Engineer: Which surface of the target does this nanobody cover? The target is a DUF302 domain-containing protein from Bacillota, possibly just one domain of it.

Target sequence: MEMNYELKTDKSFDEAIKSIKEHLEKCKFGVLWELNFKNKLAEKGFEFGRDIQILEVCNPGNAFEVLGKNIEVAYFLPCKIVVYEKDDGMYIGMVRPQKLIELLGDDNLQRIATSIESDLKKAIQDASK

Starting nanobody: EVQLVESGGGLVQPGGSLRLSCAASGFTFSDYYMSWVRQAPGKGLEWIGEIGYFGSTWYNPSLKSLVTISRDNSKNTLYLQMNSLRAEDTATYYCTASKTQTVFDIDAMDYWGQGTTVTVSS

Backbone model:
Amino acid sequence: MEMNYELKTDKSFDEAIKSIKEHLEKCKFGVLWELNFKNKLAEKGFEFGRDIQILEVCNPGNAFEVLGKNIEVAYFLPCKIVVYEKDDGMYIGMVRPQKLIELLGDDNLQRIATSIESDLKKAIQDASK
Amino acid sequence: EVQLVESGGGLVQPGGSLRLSCAASGFTFSDYYMSWVRQAPGKGLEWIGEIGYFGSTWYNPSLKSLVTISRDNSKNTLYLQMNSLRAEDTATYYCTASKTQTVFDIDAMDYWGQGTTVTVSS
Repeated sequence: MEMNYELKTDKSFDEAIKSIKEHLEKCKFGVLWELNFKNKLAEKGFEFGRDIQILEVCNPGNAFEVLGKNIEVAYFLPCKIVVYEKDDGMYIGMVRPQKLIELLGDDNLQRIATSIESDLKKAIQDASK
Repeated sequence: EVQLVESGGGLVQPGGSLRLSCAASGFTFSDYYMSWVRQAPGKGLEWIGEIGYFGSTWYNPSLKSLVTISRDNSKNTLYLQMNSLRAEDTATYYCTASKTQTVFDIDAMDYWGQGTTVTVSS
């Protein structure tokens, strides 16, 4: 099973970012923080030739629940969504929440992690179309 | 420059309803999370809720049944509908804007309005 879930999109970099933000809102994930790595590296004098945007996103209800069950989940929060350019096009993806939770070995988190992953997969699927 | 101007405050009887508006200018309204925050006399700031770029809302759980936040991006206007008002809802109500989600983080607000006062009294 792959650690990451990602889909290729025909959207441009900027349109993919707008689209994923829209579909994340539909499942109550807002954007806490974002970074354009190409621009950030250029500010520091490094020319990175590909578009890459990092979004740190949060559903506060989900975050409250998982931290209440196991505070060590904090090492994996907030959820990260990436929009980035590969040789063959633009991609939207994430590290799968279920894979991160497997690293903790806490069975109490499995149901909420499955639900979170399902919501995020749908957002990525809808945003990529 | 940037302005957030609240309106619609005033005196209202207990059990009543009130709708506040916030007119925004000087920035790209649709690129901002918009929020309502209130401050009762002699109390600290209390976050009411926020609305995202595309209309999704997040509310303070203690106020969720009493308030509805909406936005009209074509009019650069944020709204707060309050129902079943009680004396404890007497406060100054502020409109705020932030580039990102601010849920429970008042310090993340980029812009603040001047506030509008709501008094709930017989």

Analyst: It covers a helix bearing target K18, K21, E22 and E25, the loop residue K28, a strand including G30, V31 and L32, and nearby P60. The binder's CDR2 lies along the helix and loop, while CDR1 and CDR3 meet the strand. All structures and binding outcomes here are computed predictions, not assay measurements. Numbering is sequential along each chain and follows no antibody scheme.

Engineer: Each mutant is compared with the parent sequence, the best design so far. What does the binder replacement W58M do?

Analyst: It ranks far worse. In CDR2, W58 rests against target K28, G30 and P60 and hydrogen-bonds to the K28 backbone. With methionine, the binder has no reliable placement, perhaps because both the broad ring and its hydrogen-bond donor are gone.

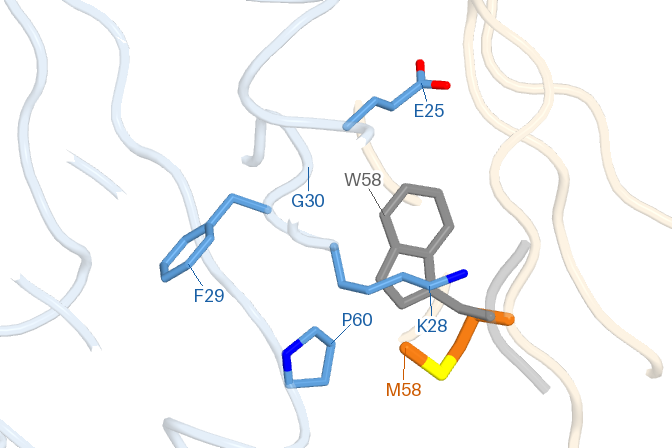
W58M, with the old side chain gray, the new one orange, and target residues including K28, G30 and P60 blue. Dashes in these pictures mark polar contacts in a single prediction; the text counts only contacts that most of the models share.

Engineer: What about F54R, also in CDR2?

Analyst: That mutant is a far poorer predicted binder. F54 lies against target K18, K21, E22 and E25, and with arginine the pose becomes uncertain. Although those target residues have charged tips, their hydrocarbon stems probably offer a surface suited to an aromatic ring.

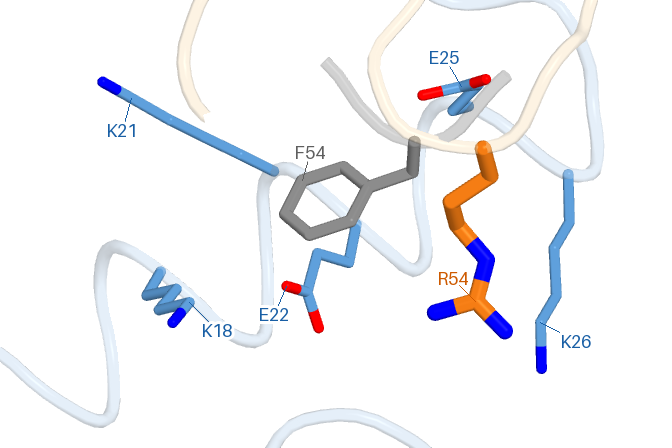
F54R beside target K18, K21, E22 and E25.

Engineer: And Y33M together with F54R?

Analyst: The pair ranks far worse. Binder Y33, in CDR1, normally hydrogen-bonds to the backbone of target V31, which methionine's side chain cannot do. No dependable pose emerges, but F54R does that alone, so the effect of Y33M is unknown.

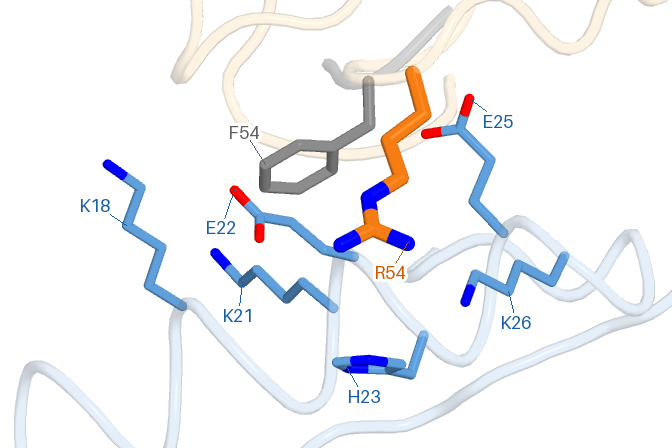
F54R in the double mutant, near target K18, K21, E22 and E25.

Engineer: How does G55E fare?

Analyst: It ranks about level with the parent sequence. This CDR2 position only grazes target E25, as glycine or as glutamate, so the added charge probably stays clear of the interface.

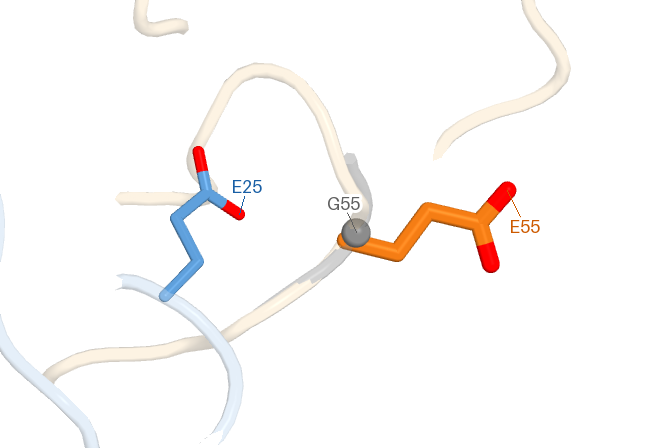
G55E next to target E25.

Engineer: And G55S?

Analyst: The ranking is essentially unchanged. Serine also just brushes target E25. Elsewhere, binder Y33 gains contact with target G30, and binder F104 with target P60, without evident benefit. The parent sequence keeps its glycine.

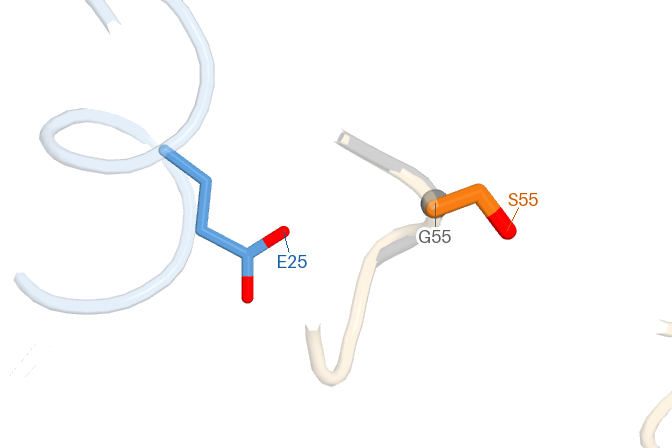
G55S next to target E25.

Engineer: What happens with S56E, one step along CDR2?

Analyst: It is a much poorer predicted binder. S56 sits against target E25, hydrogen-bonding to it through both backbone and side chain. The mutant cannot be placed with confidence, plausibly because a longer, negative side chain crowds and repels that target glutamate.

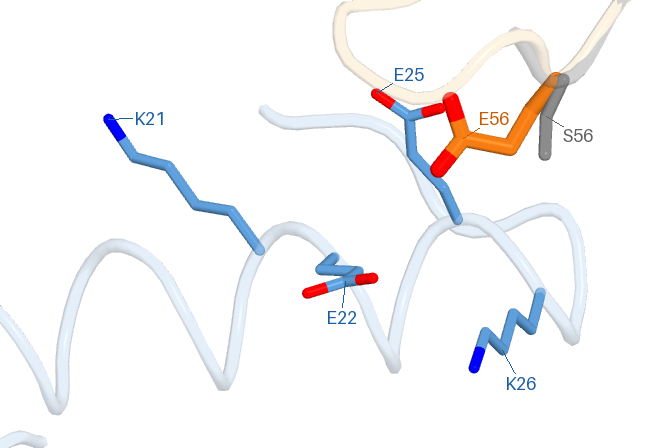
S56E laid onto the parent sequence's pose, near target K21, E22, E25 and K26.

Engineer: Suppose S56N is combined with W58Y.

Analyst: That ranks far worse. The parent sequence's contacts with target E25, K28, G30 and P60 give way to an uncertain pose. Asparagine is bulkier than serine, and tyrosine places its donor differently from tryptophan, so either or both could be responsible.

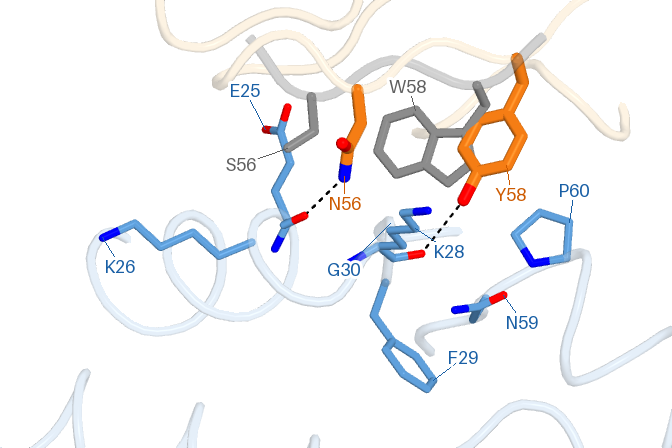
S56N and W58Y with target E25, K28, G30 and P60.

Engineer: What does W58G do?

Analyst: Predicted binding is far poorer. Glycine removes the whole side chain that spans target K28, G30 and P60, and may also loosen the binder's backbone. No clear docking position remains.

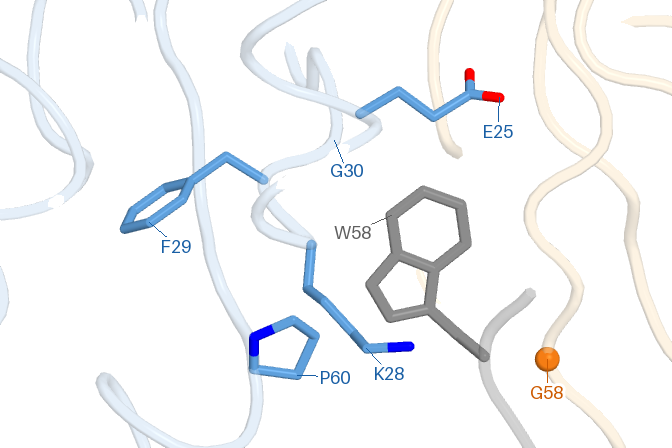
W58G facing target K28, F29, G30 and P60.

Engineer: And W58E?

Analyst: It too ranks far worse, with no trustworthy pose. Tryptophan's ring NH can donate a hydrogen bond to the backbone of target K28. A carboxylate cannot, and is probably costly to bury against target G30 and P60.

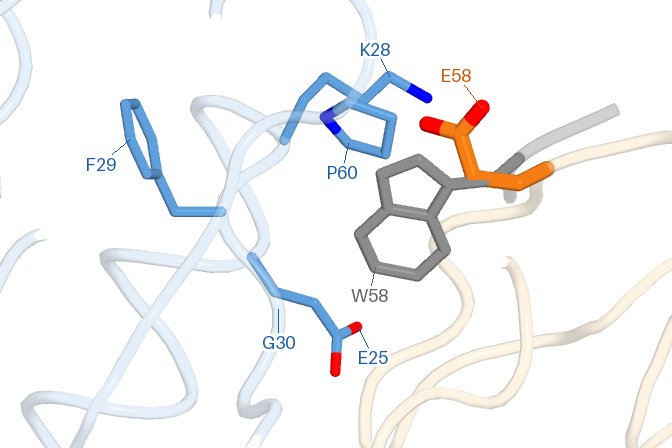
W58E near target E25, K28, G30 and P60.

Engineer: How about W58V?

Analyst: This is another far poorer predicted binder, and its placement is unresolved. Valine is nonpolar but presumably too short to bridge target K28 and P60. Taken with methionine, it suggests that hydrophobicity alone is not enough here.

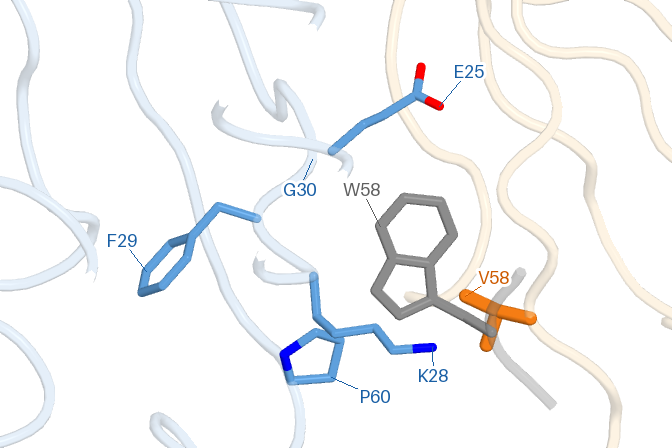
W58V opposite target K28, G30 and P60.

Engineer: What comes of S56R?

Analyst: It ranks worse, though the drop is smaller than with S56E. Serine's close fit against target E25 is replaced by a doubtful pose. Since both charges lose, size is the likelier shared problem, with a positive charge perhaps easier to tolerate beside glutamate.

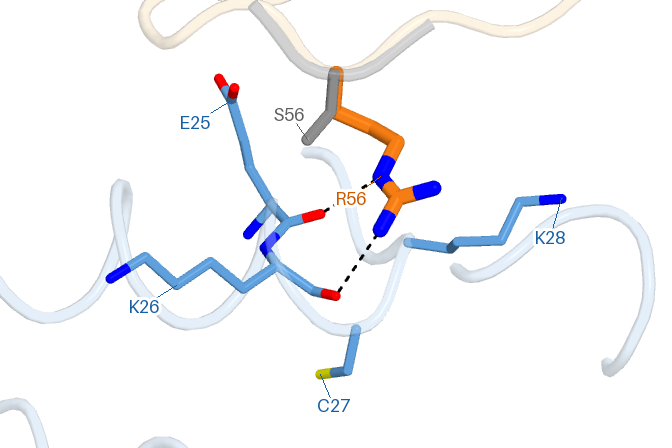
S56R alongside target E25, K26, C27 and K28.

Engineer: What about F54K with Q101Y?

Analyst: Together they rank far worse. Binder Q101, in CDR3, touches target G30 and L32 and pairs backbone to backbone with V31. The mutant has no convincing pose. Losing the F54 ring from the target helix could suffice, judging by F54R, so Q101Y cannot be assessed separately.

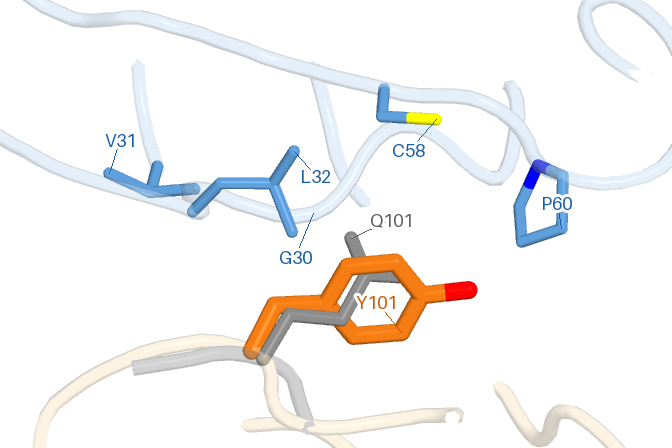
Q101Y with target G30, V31, L32, C58 and P60.

Engineer: And V103A, further along CDR3?

Analyst: It ranks about the same. Valine leans on target P60, whereas alanine makes no lasting target contact, so that interaction appears dispensable. The parent sequence is still the starting design.

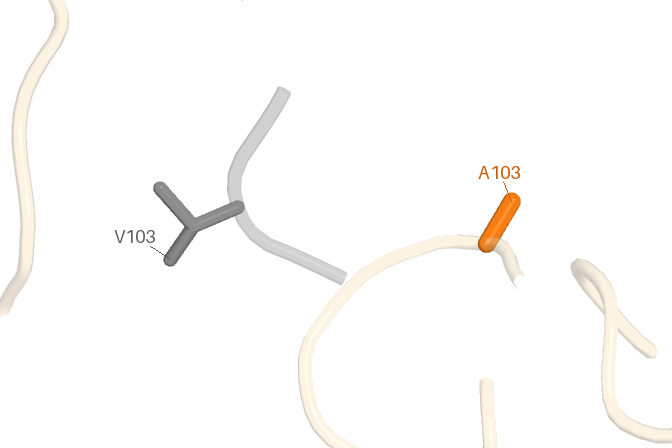
V103A, with the old binder laid onto the new pose and no target residue close enough to draw.

Engineer: How do Y53E and S56A do together?

Analyst: This mutant ranks far better and becomes the parent sequence. In CDR2, E53 gives up tyrosine's contact with target K21 but keeps the backbone hydrogen bond to target E25. A56 loses serine's hydroxyl bond, yet still nestles against E25 and bonds to it through the backbone. Binder Y33 also gains contact with target G30.

Alanine may suit a tight space, and glutamate may complement the helix's lysines at a distance. The contacts alone do not explain the gain, however, and neither replacement can take sole credit.

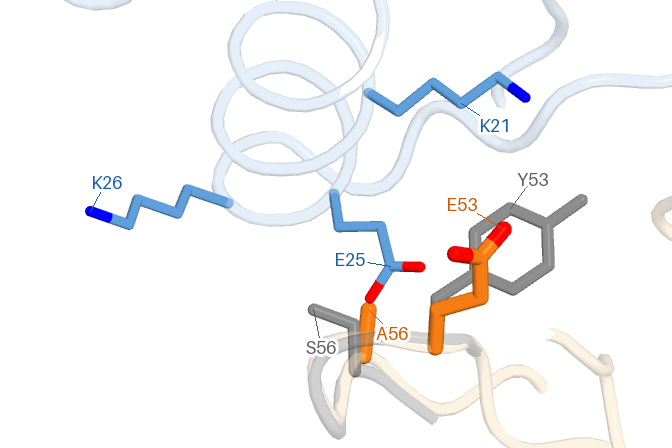
Y53E and S56A near target K21, E25 and K26.

Engineer: On that background, what does Q101M do?

Analyst: It makes a better predicted binder and is carried forward. Methionine preserves the contacts with target G30 and L32 and the backbone pairing with V31, and it also reaches P60. A flexible, nonpolar side chain probably matches this hydrophobic patch better than an amide does.

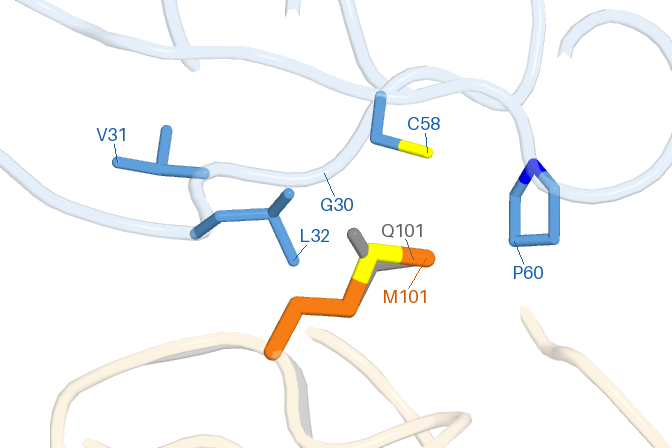
Q101M among target G30, V31, L32, C58 and P60.

Engineer: What about F54I with G55L?

Analyst: The combination ranks far worse, so the parent sequence stands. Both positions keep their backbone hydrogen bonds to target E25, and binder T100 gains contact with target V31. I54 touches target E22, E25 and now K26, but loses K18 and K21. Isoleucine seems unable to cover the helix as the ring does, although leucine may also strain the loop.

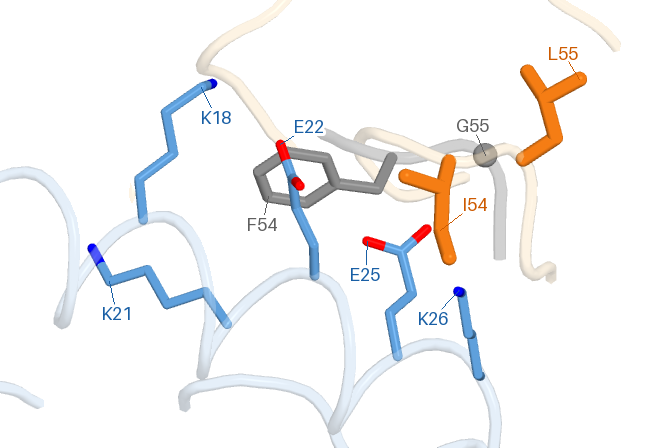
F54I and G55L beside target K18, K21, E22, E25 and K26.

Engineer: And M109A?

Analyst: It ranks better and is kept. Neither methionine nor alanine at this CDR3 position has a persistent target contact, but binder T100 and M101 both settle against target V31. The effect is probably indirect, with the smaller residue letting the loop shift.

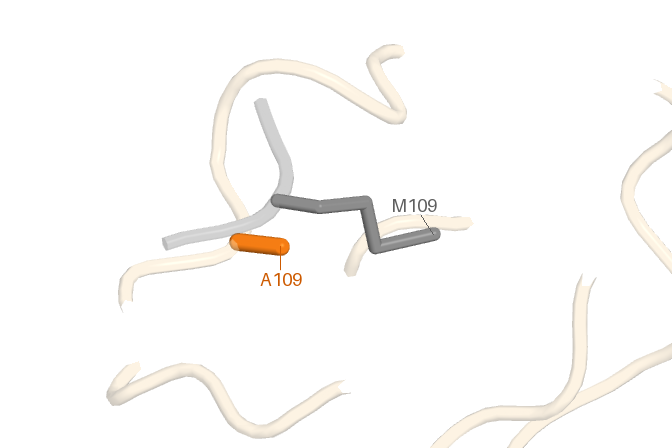
M109A, with no target residue near enough to draw.

Engineer: Which design is best overall?

Analyst: The one carrying Y53E, S56A, Q101M and M109A. It ranks far better than the start, and its interface is predicted with confidence.

Final sequence: EVQLVESGGGLVQPGGSLRLSCAASGFTFSDYYMSWVRQAPGKGLEWIGEIGEFGATWYNPSLKSLVTISRDNSKNTLYLQMNSLRAEDTATYYCTASKTMTVFDIDAADYWGQGTTVTVSS

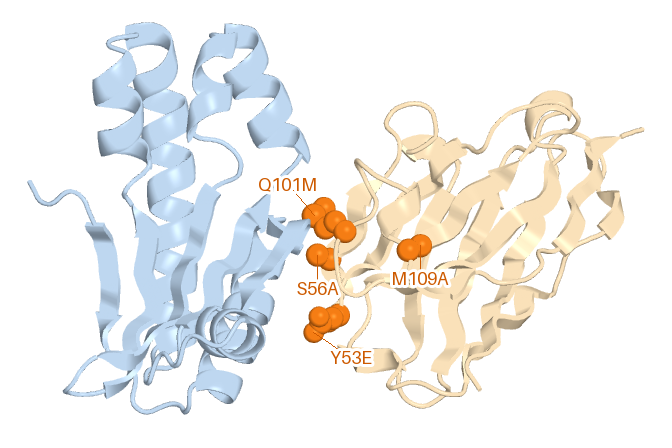
The whole final complex, with the target pale blue, the binder pale orange and the side chains that differ from the start as orange spheres.

Engineer: So what does this target want from a binder?

Analyst: The predictions favor aromatic anchors in CDR2: F54 across the target helix, and W58 over target K28, G30 and P60. Around them, the binder's backbone at positions 53 to 56 hydrogen-bonds to target E25, and at T57 to target K28. Position 56 does best small, with alanine favored in company with E53.

Along the target strand, the favored design has binder Y33 and the backbone of M101 bonding to target V31, with the nonpolar methionine reaching L32 and P60. Alanine is preferred to methionine at binder position 109, outside the contact surface. Position 55 tolerates serine or glutamate, and 103 tolerates alanine.

The predictions argue against shrinking W58, putting long side chains at 56, or trading the F54 ring for a charge merely because the target helix is charged.